Biochemist: Which surface of this target, a bacterial Lrp/AsnC family transcriptional regulator, does the binder cover?
Target: METREKILQLLEENARLSIDELAVMTGLDAGTVARTVAQLEADNVILGYSAAVNWEKTSLDPVTALIEVRVTPQRDQGFDHIARRIYRFPQVKSCYLMSGGFDLMVIVEDTSLKAVAQFVSEKIAPLDSVLSTQTHFILKKYKMNGLEFDVRNGDDREAVVL
Starting binder: NPEIERKIRQTKRQLRSLRRQRRKMLRWLRNELRSGEMPPKKARRRIREAKEYFKNERAKYQKLLRYYQRLARQ

This is the structural model for those sequences.
């Protein structure tokens, strides 16, 4: 496995690893690691860093919805043009071109069911290329980006009695 | 008119979907309230918000359905 792929795998598992920690774990000098990480960021191989947050354990109550979007056939730019018009809205957390059934899968996060409905009716549905939308609210999240929401503690394991 | 008939079918399909989504969401929220898995104040708020959302969406599509049905009867 090449040096940059090893660094990428380590950072994907734990983005809080320092240059020095990465150097120890890879057996490389810190200077080489620093240059490699900087280049990966500059080339947009590393798109960014974020925390994975379980909002159910906080006082905030955001709503997440999956929106199916069907669009007219695109003549000039394929689906890229309509997708870009949609994903530039900050409420849109994900936007994927689908292989069938509908054209774009759009994940929206907002403060309430009403806010999601309003976003769809005011920003997505009126777009000329959009034929229809179907909104599905996510009731419960079990796993996201490889991380489980229902993290079992030691009390789910057999306790060691001393 | 084939286009109007298609819109009637689409609107009816949307109303059925809203009914199913409402039933599933309210059943799930009520179970969460009963079990205590969700804080009671939060669960009751989500139930209120869900009822309001589905009431408004149903009214919107029922109005649209009646409009298309009138057009089809010309």
């Amino acid at each position: 496995m090449e040096t940059r792929e090893k660094i990428l795998q380590l950072l994907e598992e734990n983005a809080r690893l320092s240059i020095d920690e990465l150097a120890v774990m890879t057996g490389l000098d810190a200077g080489t690691v620093a240059r490699t990480v900087a280049q990966l960021e500059a080339d947009n191989v590393i798109l960014g860093y974020s925390a994975a947050v379980n909002w159910e354990k906080t006082s905030l109550d955001p709503v997440t919805a999956l929106i199916e979007v069907r669009v007219t056939p695109q003549r000039d730019q394929g689906f890229d043009h309509i997708a870009r018009r949609i994903y530039r809205f900050p409420q849109v957390k994900s936007c994927y071109l689908m292989s069938g059934g509908f054209d774009l899968m759009v994940i929206v996060e907002d403060t309430s069911l009403k806010a999601v409905a309003q976003f769809v009716s005011e920003k997505i549905a009126p777009l000329d290329s959009v034929l229809s939308t179907q909104t599905h609210f996510i009731l419960k999240k079990y796993k996201m980006n490889g991380l489980e929401f229902d993290v079992r503690n030691g009390d789910d394991r057999e306790a060691v009695v001393l | 008119n084939p286009e109007i008939e298609r819109k009637i079918r689409q609107t009816k399909r949307q109303l059925r979907s809203l009914r199913r989504q409402r039933r599933k969401m309210l059943r799930w929220l009520r179970n969460e309230l009963r079990s205590g898995e969700m804080p009671p104040k939060k669960a009751r708020r989500r139930i209120r918000e869900a009822k309001e959302y589905f009431k408004n969406e149903r009214a919107k599509y029922q109005k649209l359905l009646r409009y298309y049905q009138r057009l089809a009867r010309q």

Structural biologist: An acidic loop around Glu56 and Asp61, a greasy patch including Leu113, Ala117, Phe137 and Leu139, and the strand residues around Gln134. The binder lays two helices across them. Every structure and binding effect we discuss is computed, not measured in a laboratory.

Biochemist: Step one pairs K42R with R45Q, both on the binder's helix 2, facing the acidic loop. What do they do to binding?

Structural biologist: Nothing notable; predicted binding holds steady, and the current lead stays as it was. Lys42 bridges the target's Glu56 and Asp61. Arg42 keeps the Asp61 salt bridge and hydrogen-bonds to the backbone of Glu56 and Thr58, while Gln45 loses Arg45's salt bridge to Asp61. Perhaps the retained charge at 42 compensates.

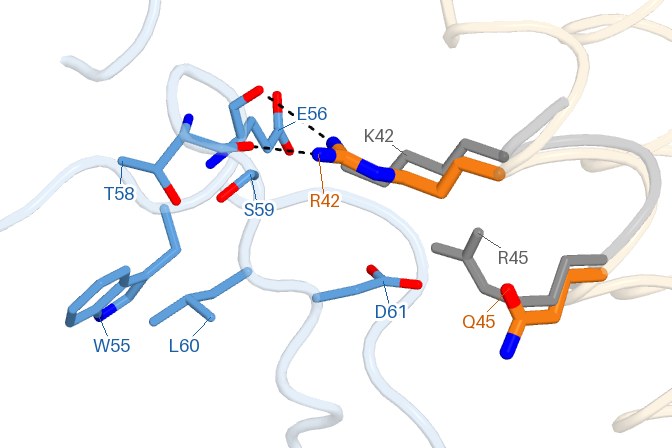
Close-up of K42R and R45Q, with old side chains gray, new ones orange, and target residues Trp55, Glu56, Thr58, Ser59, Leu60 and Asp61 blue. The close-ups each come from a single predicted structure, whose polar contacts are dashed; the text follows the consensus of the predictions, so the two can differ.

Biochemist: Next, W28D on helix 1 and Y53L on helix 2. Does the pair reduce binding to the target?

Structural biologist: Yes, the prediction is weaker binding, so neither mutation is kept. In the lead, Trp28 lies against the target's Leu139 and Lys140, and Tyr53 against Leu113, Ala117 and Phe137. The model gives no dependable placement for the variant, so its new contacts can't be read. A charged Asp28 plausibly suits Leu139 poorly, but the two effects can't be separated.

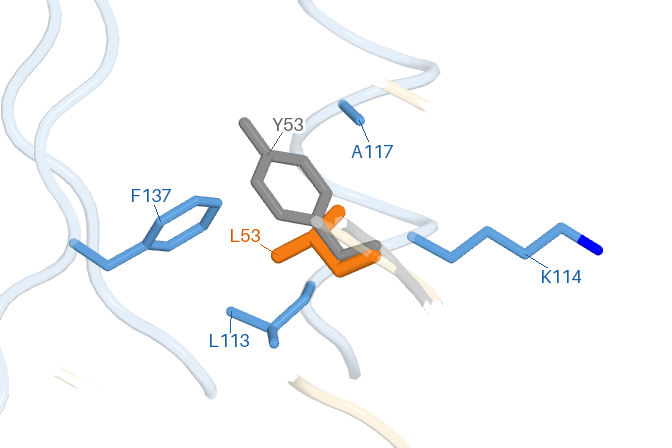
Close-up of Y53L laid onto the earlier design's pose, with target residues Leu113, Lys114, Ala117 and Phe137.

Biochemist: Then Q10D on helix 1 with M38R in the loop between the helices. What's the effect on binding?

Structural biologist: Positive, by prediction, and both mutations enter the current lead. Met38 has no steady target contact; Arg38 forms a salt bridge with Asp61, a natural match of charges. Position 10 touches nothing before or after. Lys42 exchanges its Asp61 salt bridge for hydrogen bonds to the backbone of Thr58 and Leu60.

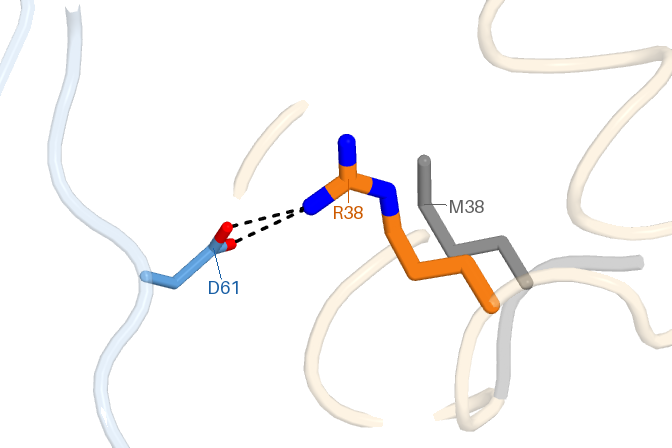
Close-up of M38R, with target residue Asp61.

Biochemist: Now R38V, with Y53F and E57V on helix 2. Should I expect them to leave binding intact, or change it?

Structural biologist: Leave it intact, according to the model; the lead is unchanged. Val38 gives up the salt bridge to Asp61, but Phe53 keeps Tyr53's greasy contacts and adds Lys114, and Arg46 now pairs with Glu56. Position 57 contacts nothing either way. Gains and losses may cancel here.

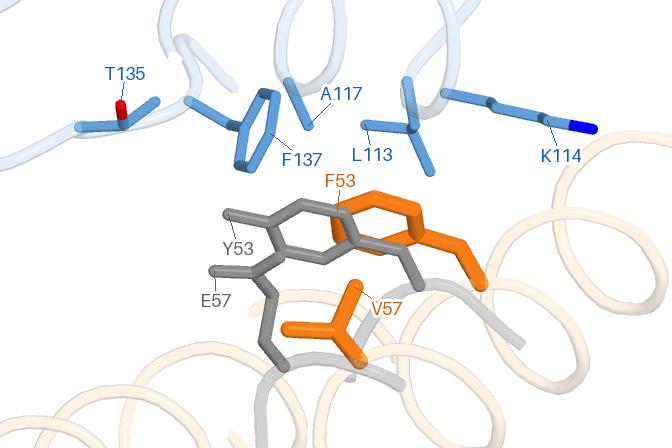
Close-up of Y53F and E57V, with target residues Leu113, Lys114, Ala117, Thr135 and Phe137.

Biochemist: Suppose Y53F comes with L64K, further along helix 2, and Arg38 stays. What does that do to binding?

Structural biologist: It strengthens predicted binding, and both mutations are carried forward. Phe53 again covers Leu113, Lys114, Ala117 and Phe137, and losing a polar hydroxyl plausibly suits that greasy patch. Lys64 has no steady contact. Elsewhere, Gln14 reaches Gln134, Gln21 the backbone of Phe137, and Glu49 the backbone of Leu113. Credit can't be divided between the two mutations.

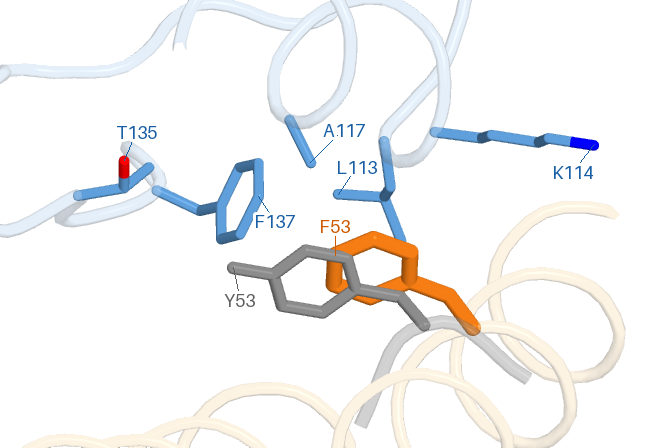
Close-up of Y53F, with target residues Leu113, Lys114, Ala117, Thr135 and Phe137.

Biochemist: On to M25F on helix 1 and R46E on helix 2. Do they reduce binding to the target?

Structural biologist: Yes, and by a large margin in the prediction, so the lead stands. Phe25 touches the same Leu113, Phe137 and Leu139 as Met25. Arg46, though, has a salt bridge and a backbone hydrogen bond to Asp61, whereas Glu46 sets a negative charge beside it. That repulsion is the likelier problem, though the pair was only modelled together.

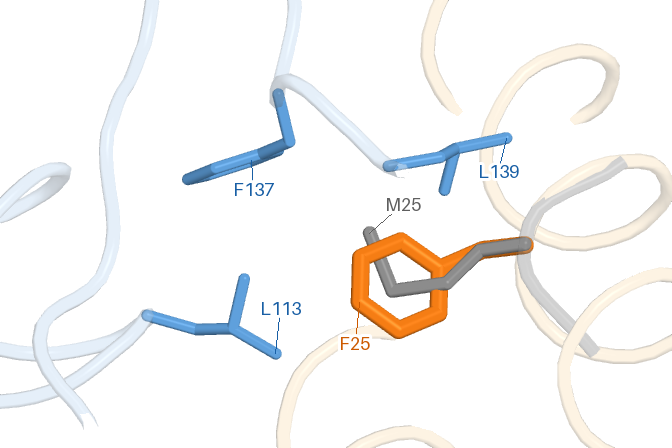
Close-up of M25F, with target residues Leu113, Phe137 and Leu139.

Biochemist: E49D and E57Y, both on helix 2: what's the effect on binding?

Structural biologist: Neutral, as predicted, and the current lead remains. Glu49 lies against Ser112 and Leu113 and hydrogen-bonds to Leu113's backbone; the shorter Asp49 only grazes Leu113. Tyr57 gains a contact with Ala117 where Glu57 had none, which may offset that loss.

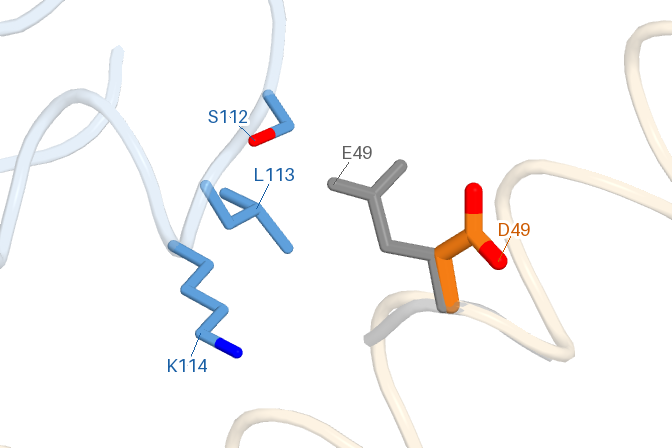
Close-up of E49D, with target residues Ser112, Leu113 and Lys114.

Biochemist: R38D and R46V alter two arginines near Asp61. Should I expect binding to stay intact, or change?

Structural biologist: Change, for the much worse, in the model; neither is kept. Both arginines form salt bridges with Asp61. Asp38 reverses one charge and Val46 removes the other, a plausible reason for the drop. The variant's placement is too uncertain to show what replaces those contacts.

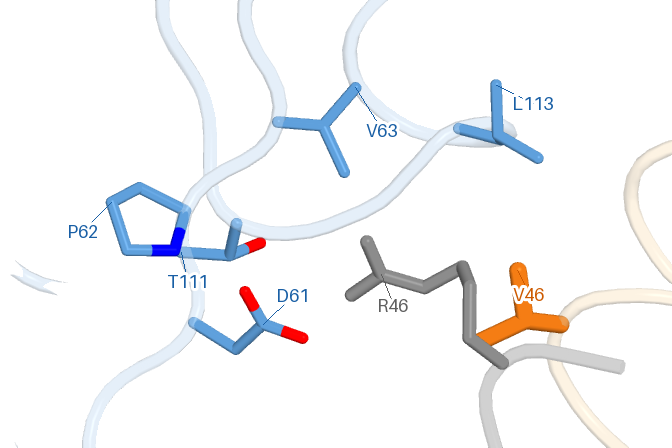
Close-up of R46V, with target residues Asp61, Pro62, Val63, Thr111 and Leu113.

Biochemist: What do R45Y and E57K, again on helix 2, do to binding?

Structural biologist: They weaken it greatly, by prediction, and the lead is kept. Arg45 has a salt bridge to Asp61 that tyrosine can't replace. Yet Gln45 also lost it without harm alongside K42R, so that loss alone may not explain the result. Glu57 has no steady contact, and the variant's pose is unreliable, leaving the cause open.

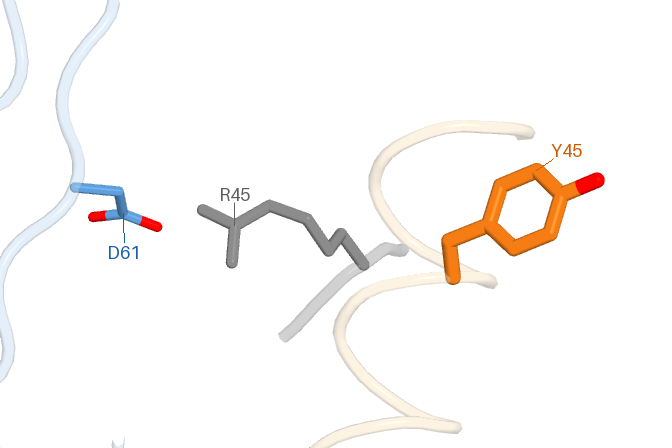
Close-up of R45Y laid onto the earlier design's pose, with target residue Asp61.

Biochemist: Back on helix 1, does Q14I with L18D reduce binding to the target?

Structural biologist: No, predicted binding increases, and both mutations join the lead. Gln14 hydrogen-bonds to Gln134 and the backbone of Thr133; Ile14 instead lies against Gln134. Leu18 has no steady contact, while Asp18 hydrogen-bonds to Gln134. Polar Asp18 may simply suit this polar neighbor better. Arg38 also gains a salt bridge to Glu56.

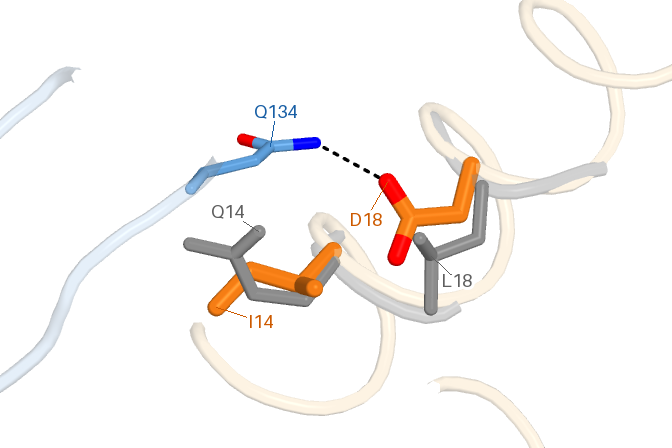
Close-up of Q14I and L18D, with the old binder laid onto the new pose and target residue Gln134.

Biochemist: Three mutations now: E32V on helix 1, with R46Y and F53Y on helix 2. The effect on binding?

Structural biologist: Negative, and strongly so in the prediction; the lead doesn't change. Tyr46 trades Arg46's salt bridge to Asp61 and hydrogen bond to Pro62's backbone for contact with Val63. Tyr53 keeps Leu113, Ala117 and Phe137 but loses Thr135. Val32 drops a faint touch on Leu139. Losing the positive charge at 46 is a reasonable suspect, not an isolated cause.

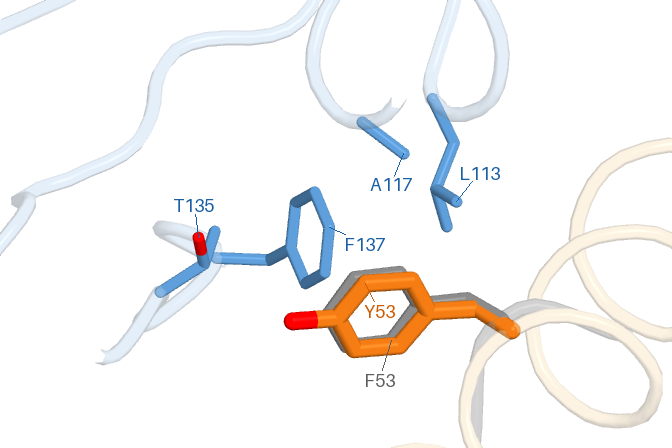
Close-up of F53Y, with target residues Leu113, Ala117, Thr135 and Phe137.

Biochemist: K7N, S17N and R23K all sit on helix 1. Would they leave binding intact, or change it?

Structural biologist: Change it, for the better, the model says, and all three are carried forward. Their own contacts explain little: Asn7 grazes Arg70, Asn17 loses Ser17's hydrogen bond to Gln134, and position 23 touches nothing. Nearby, however, Asp10 now forms a salt bridge with Arg70 and a hydrogen bond to Ser132, and Ile14's backbone bonds to Gln134. Those gains may account for the improvement.

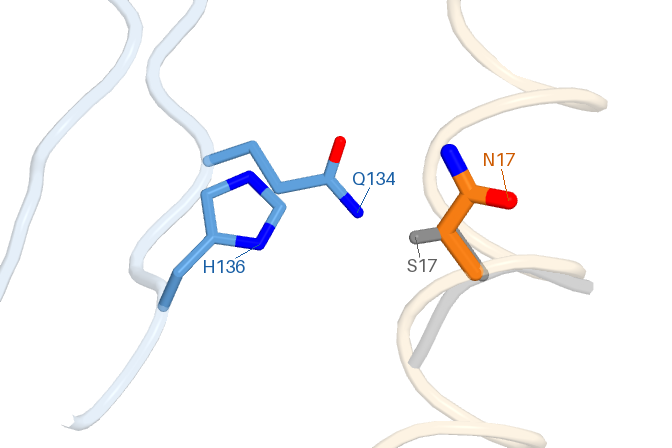
Close-up of S17N, with target residues Gln134 and His136.

Biochemist: What does W28F on helix 1, together with R38M in the loop, do to binding?

Structural biologist: It weakens predicted binding severely, so the lead stays. Phe28 still covers Leu139 and Lys140, but Met38 loses Arg38's salt bridges to Glu56 and Asp61. The binder also shifts, and Asp10 loses Arg70 and Ser132. The missing charge at 38 may contribute; the smaller ring at 28 can't be ruled out.

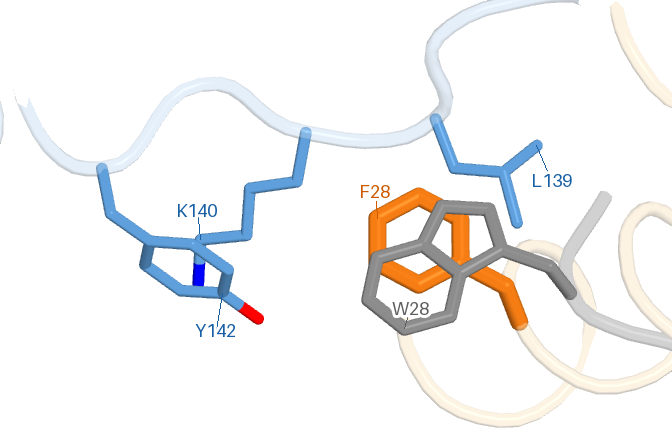
Close-up of W28F, with target residues Leu139, Lys140 and Tyr142.

Biochemist: Does the trio D10E and R13L on helix 1, plus F53N on helix 2, reduce binding to the target?

Structural biologist: Yes, drastically, in the prediction, and none is kept. Glu10 loses Asp10's contacts with Arg70 and Ser132, despite having the same charge. Leu13 can't replace Arg13's salt bridge to Glu68 or hydrogen bond to Gln134. Asn53 touches Leu113 and Phe137 but loses Ala117 and Thr135. Lost charge pairing and a polar side chain on a greasy patch could both hurt.

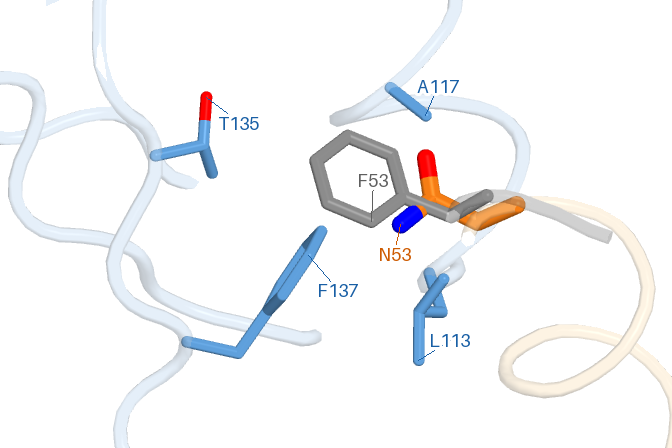
Close-up of F53N, with target residues Leu113, Ala117, Thr135 and Phe137.

Biochemist: Arg6 on helix 1 sits near the target's Arg70. With R6L and the loop mutation R38F, what's the effect on binding?

Structural biologist: Negative, again by a wide predicted margin; the lead holds. Leu6 removes the like-charge clash, but any benefit doesn't show. Phe38 merely brushes Asp61, where Arg38 makes salt bridges with both Glu56 and Asp61. An uncharged ring is probably a poor substitute there.

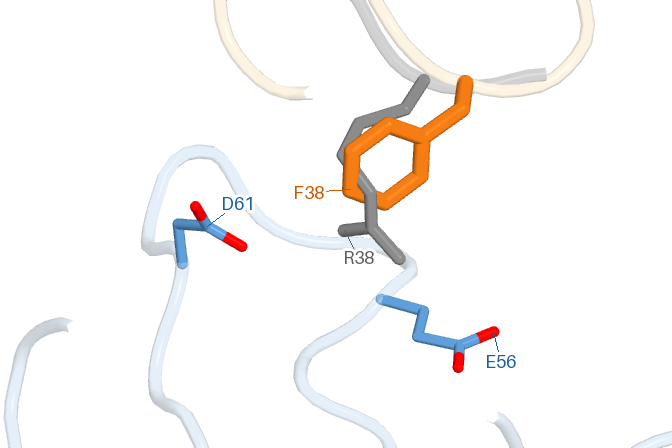
Close-up of R38F, with target residues Glu56 and Asp61.

Biochemist: And Q21M on helix 1 with K42L on helix 2: should I expect binding to stay intact, or change?

Structural biologist: Change, for the worse, by prediction, so neither is adopted. Gln21 hydrogen-bonds to the backbone of Thr135 and Phe137; Met21 rests on Gln134 and His136 instead. Leu42 still touches Asp61 but loses Lys42's hydrogen bond to Ser59's backbone. Both replacements give up polar pairing, which may be the cost.

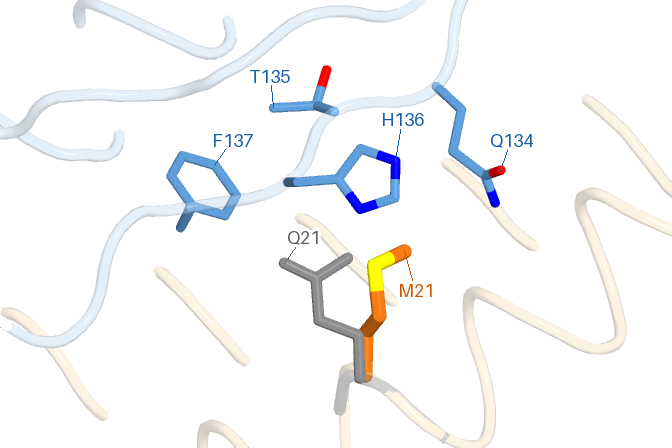
Close-up of Q21M, with target residues Gln134, Thr135, His136 and Phe137.

Biochemist: So which design is the overall best?

Structural biologist: The lead set when K7N, S17N and R23K came in. It is predicted to bind far better than the starting design, though whether it binds in reality is unknown.
Best design: NPEIERNIRDTKRILRNDRRQRKKMLRWLRNELRSGERPPKKARRRIREAKEFFKNERAKYQKKLRYYQRLARQ

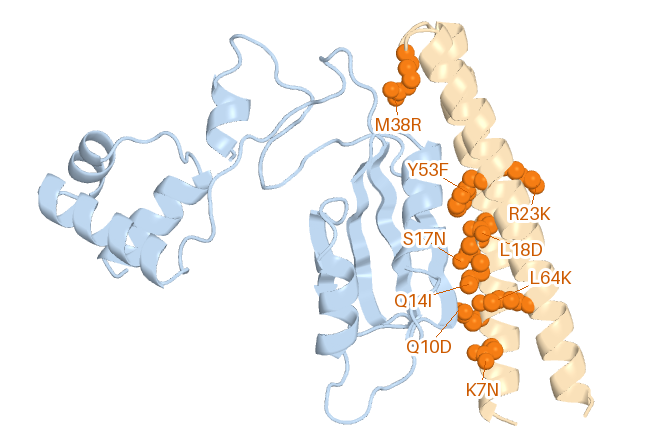
The whole final complex, with the target pale blue, the binder pale orange, and side chains that differ from the start as orange spheres.

Biochemist: What does this target want from a binder?

Structural biologist: The predictions favor positive charge facing Glu56 and Asp61. Arg46 is the firmest case: Glu, Val and Tyr all accompany large losses, though always with other mutations. Arg38 looks useful too, but Val38 was tolerated in one combination. Position 42 accepts Lys or Arg; Leu came with a loss. Position 45 is less clear, since Gln was tolerated and Tyr was not.

For the greasy patch, they favor Phe53, with Met25 and Trp28 alongside; avoid Asp at 28 and Asn at 53. Along the strands, keep polar partners: Asp10 for Arg70 and Ser132, Arg13 for Glu68, Asp18 for Gln134, and Gln21 for the backbone of Thr135 and Phe137. Most of these mutations were modelled in groups, so treat each position as a strong hint, not a proven rule.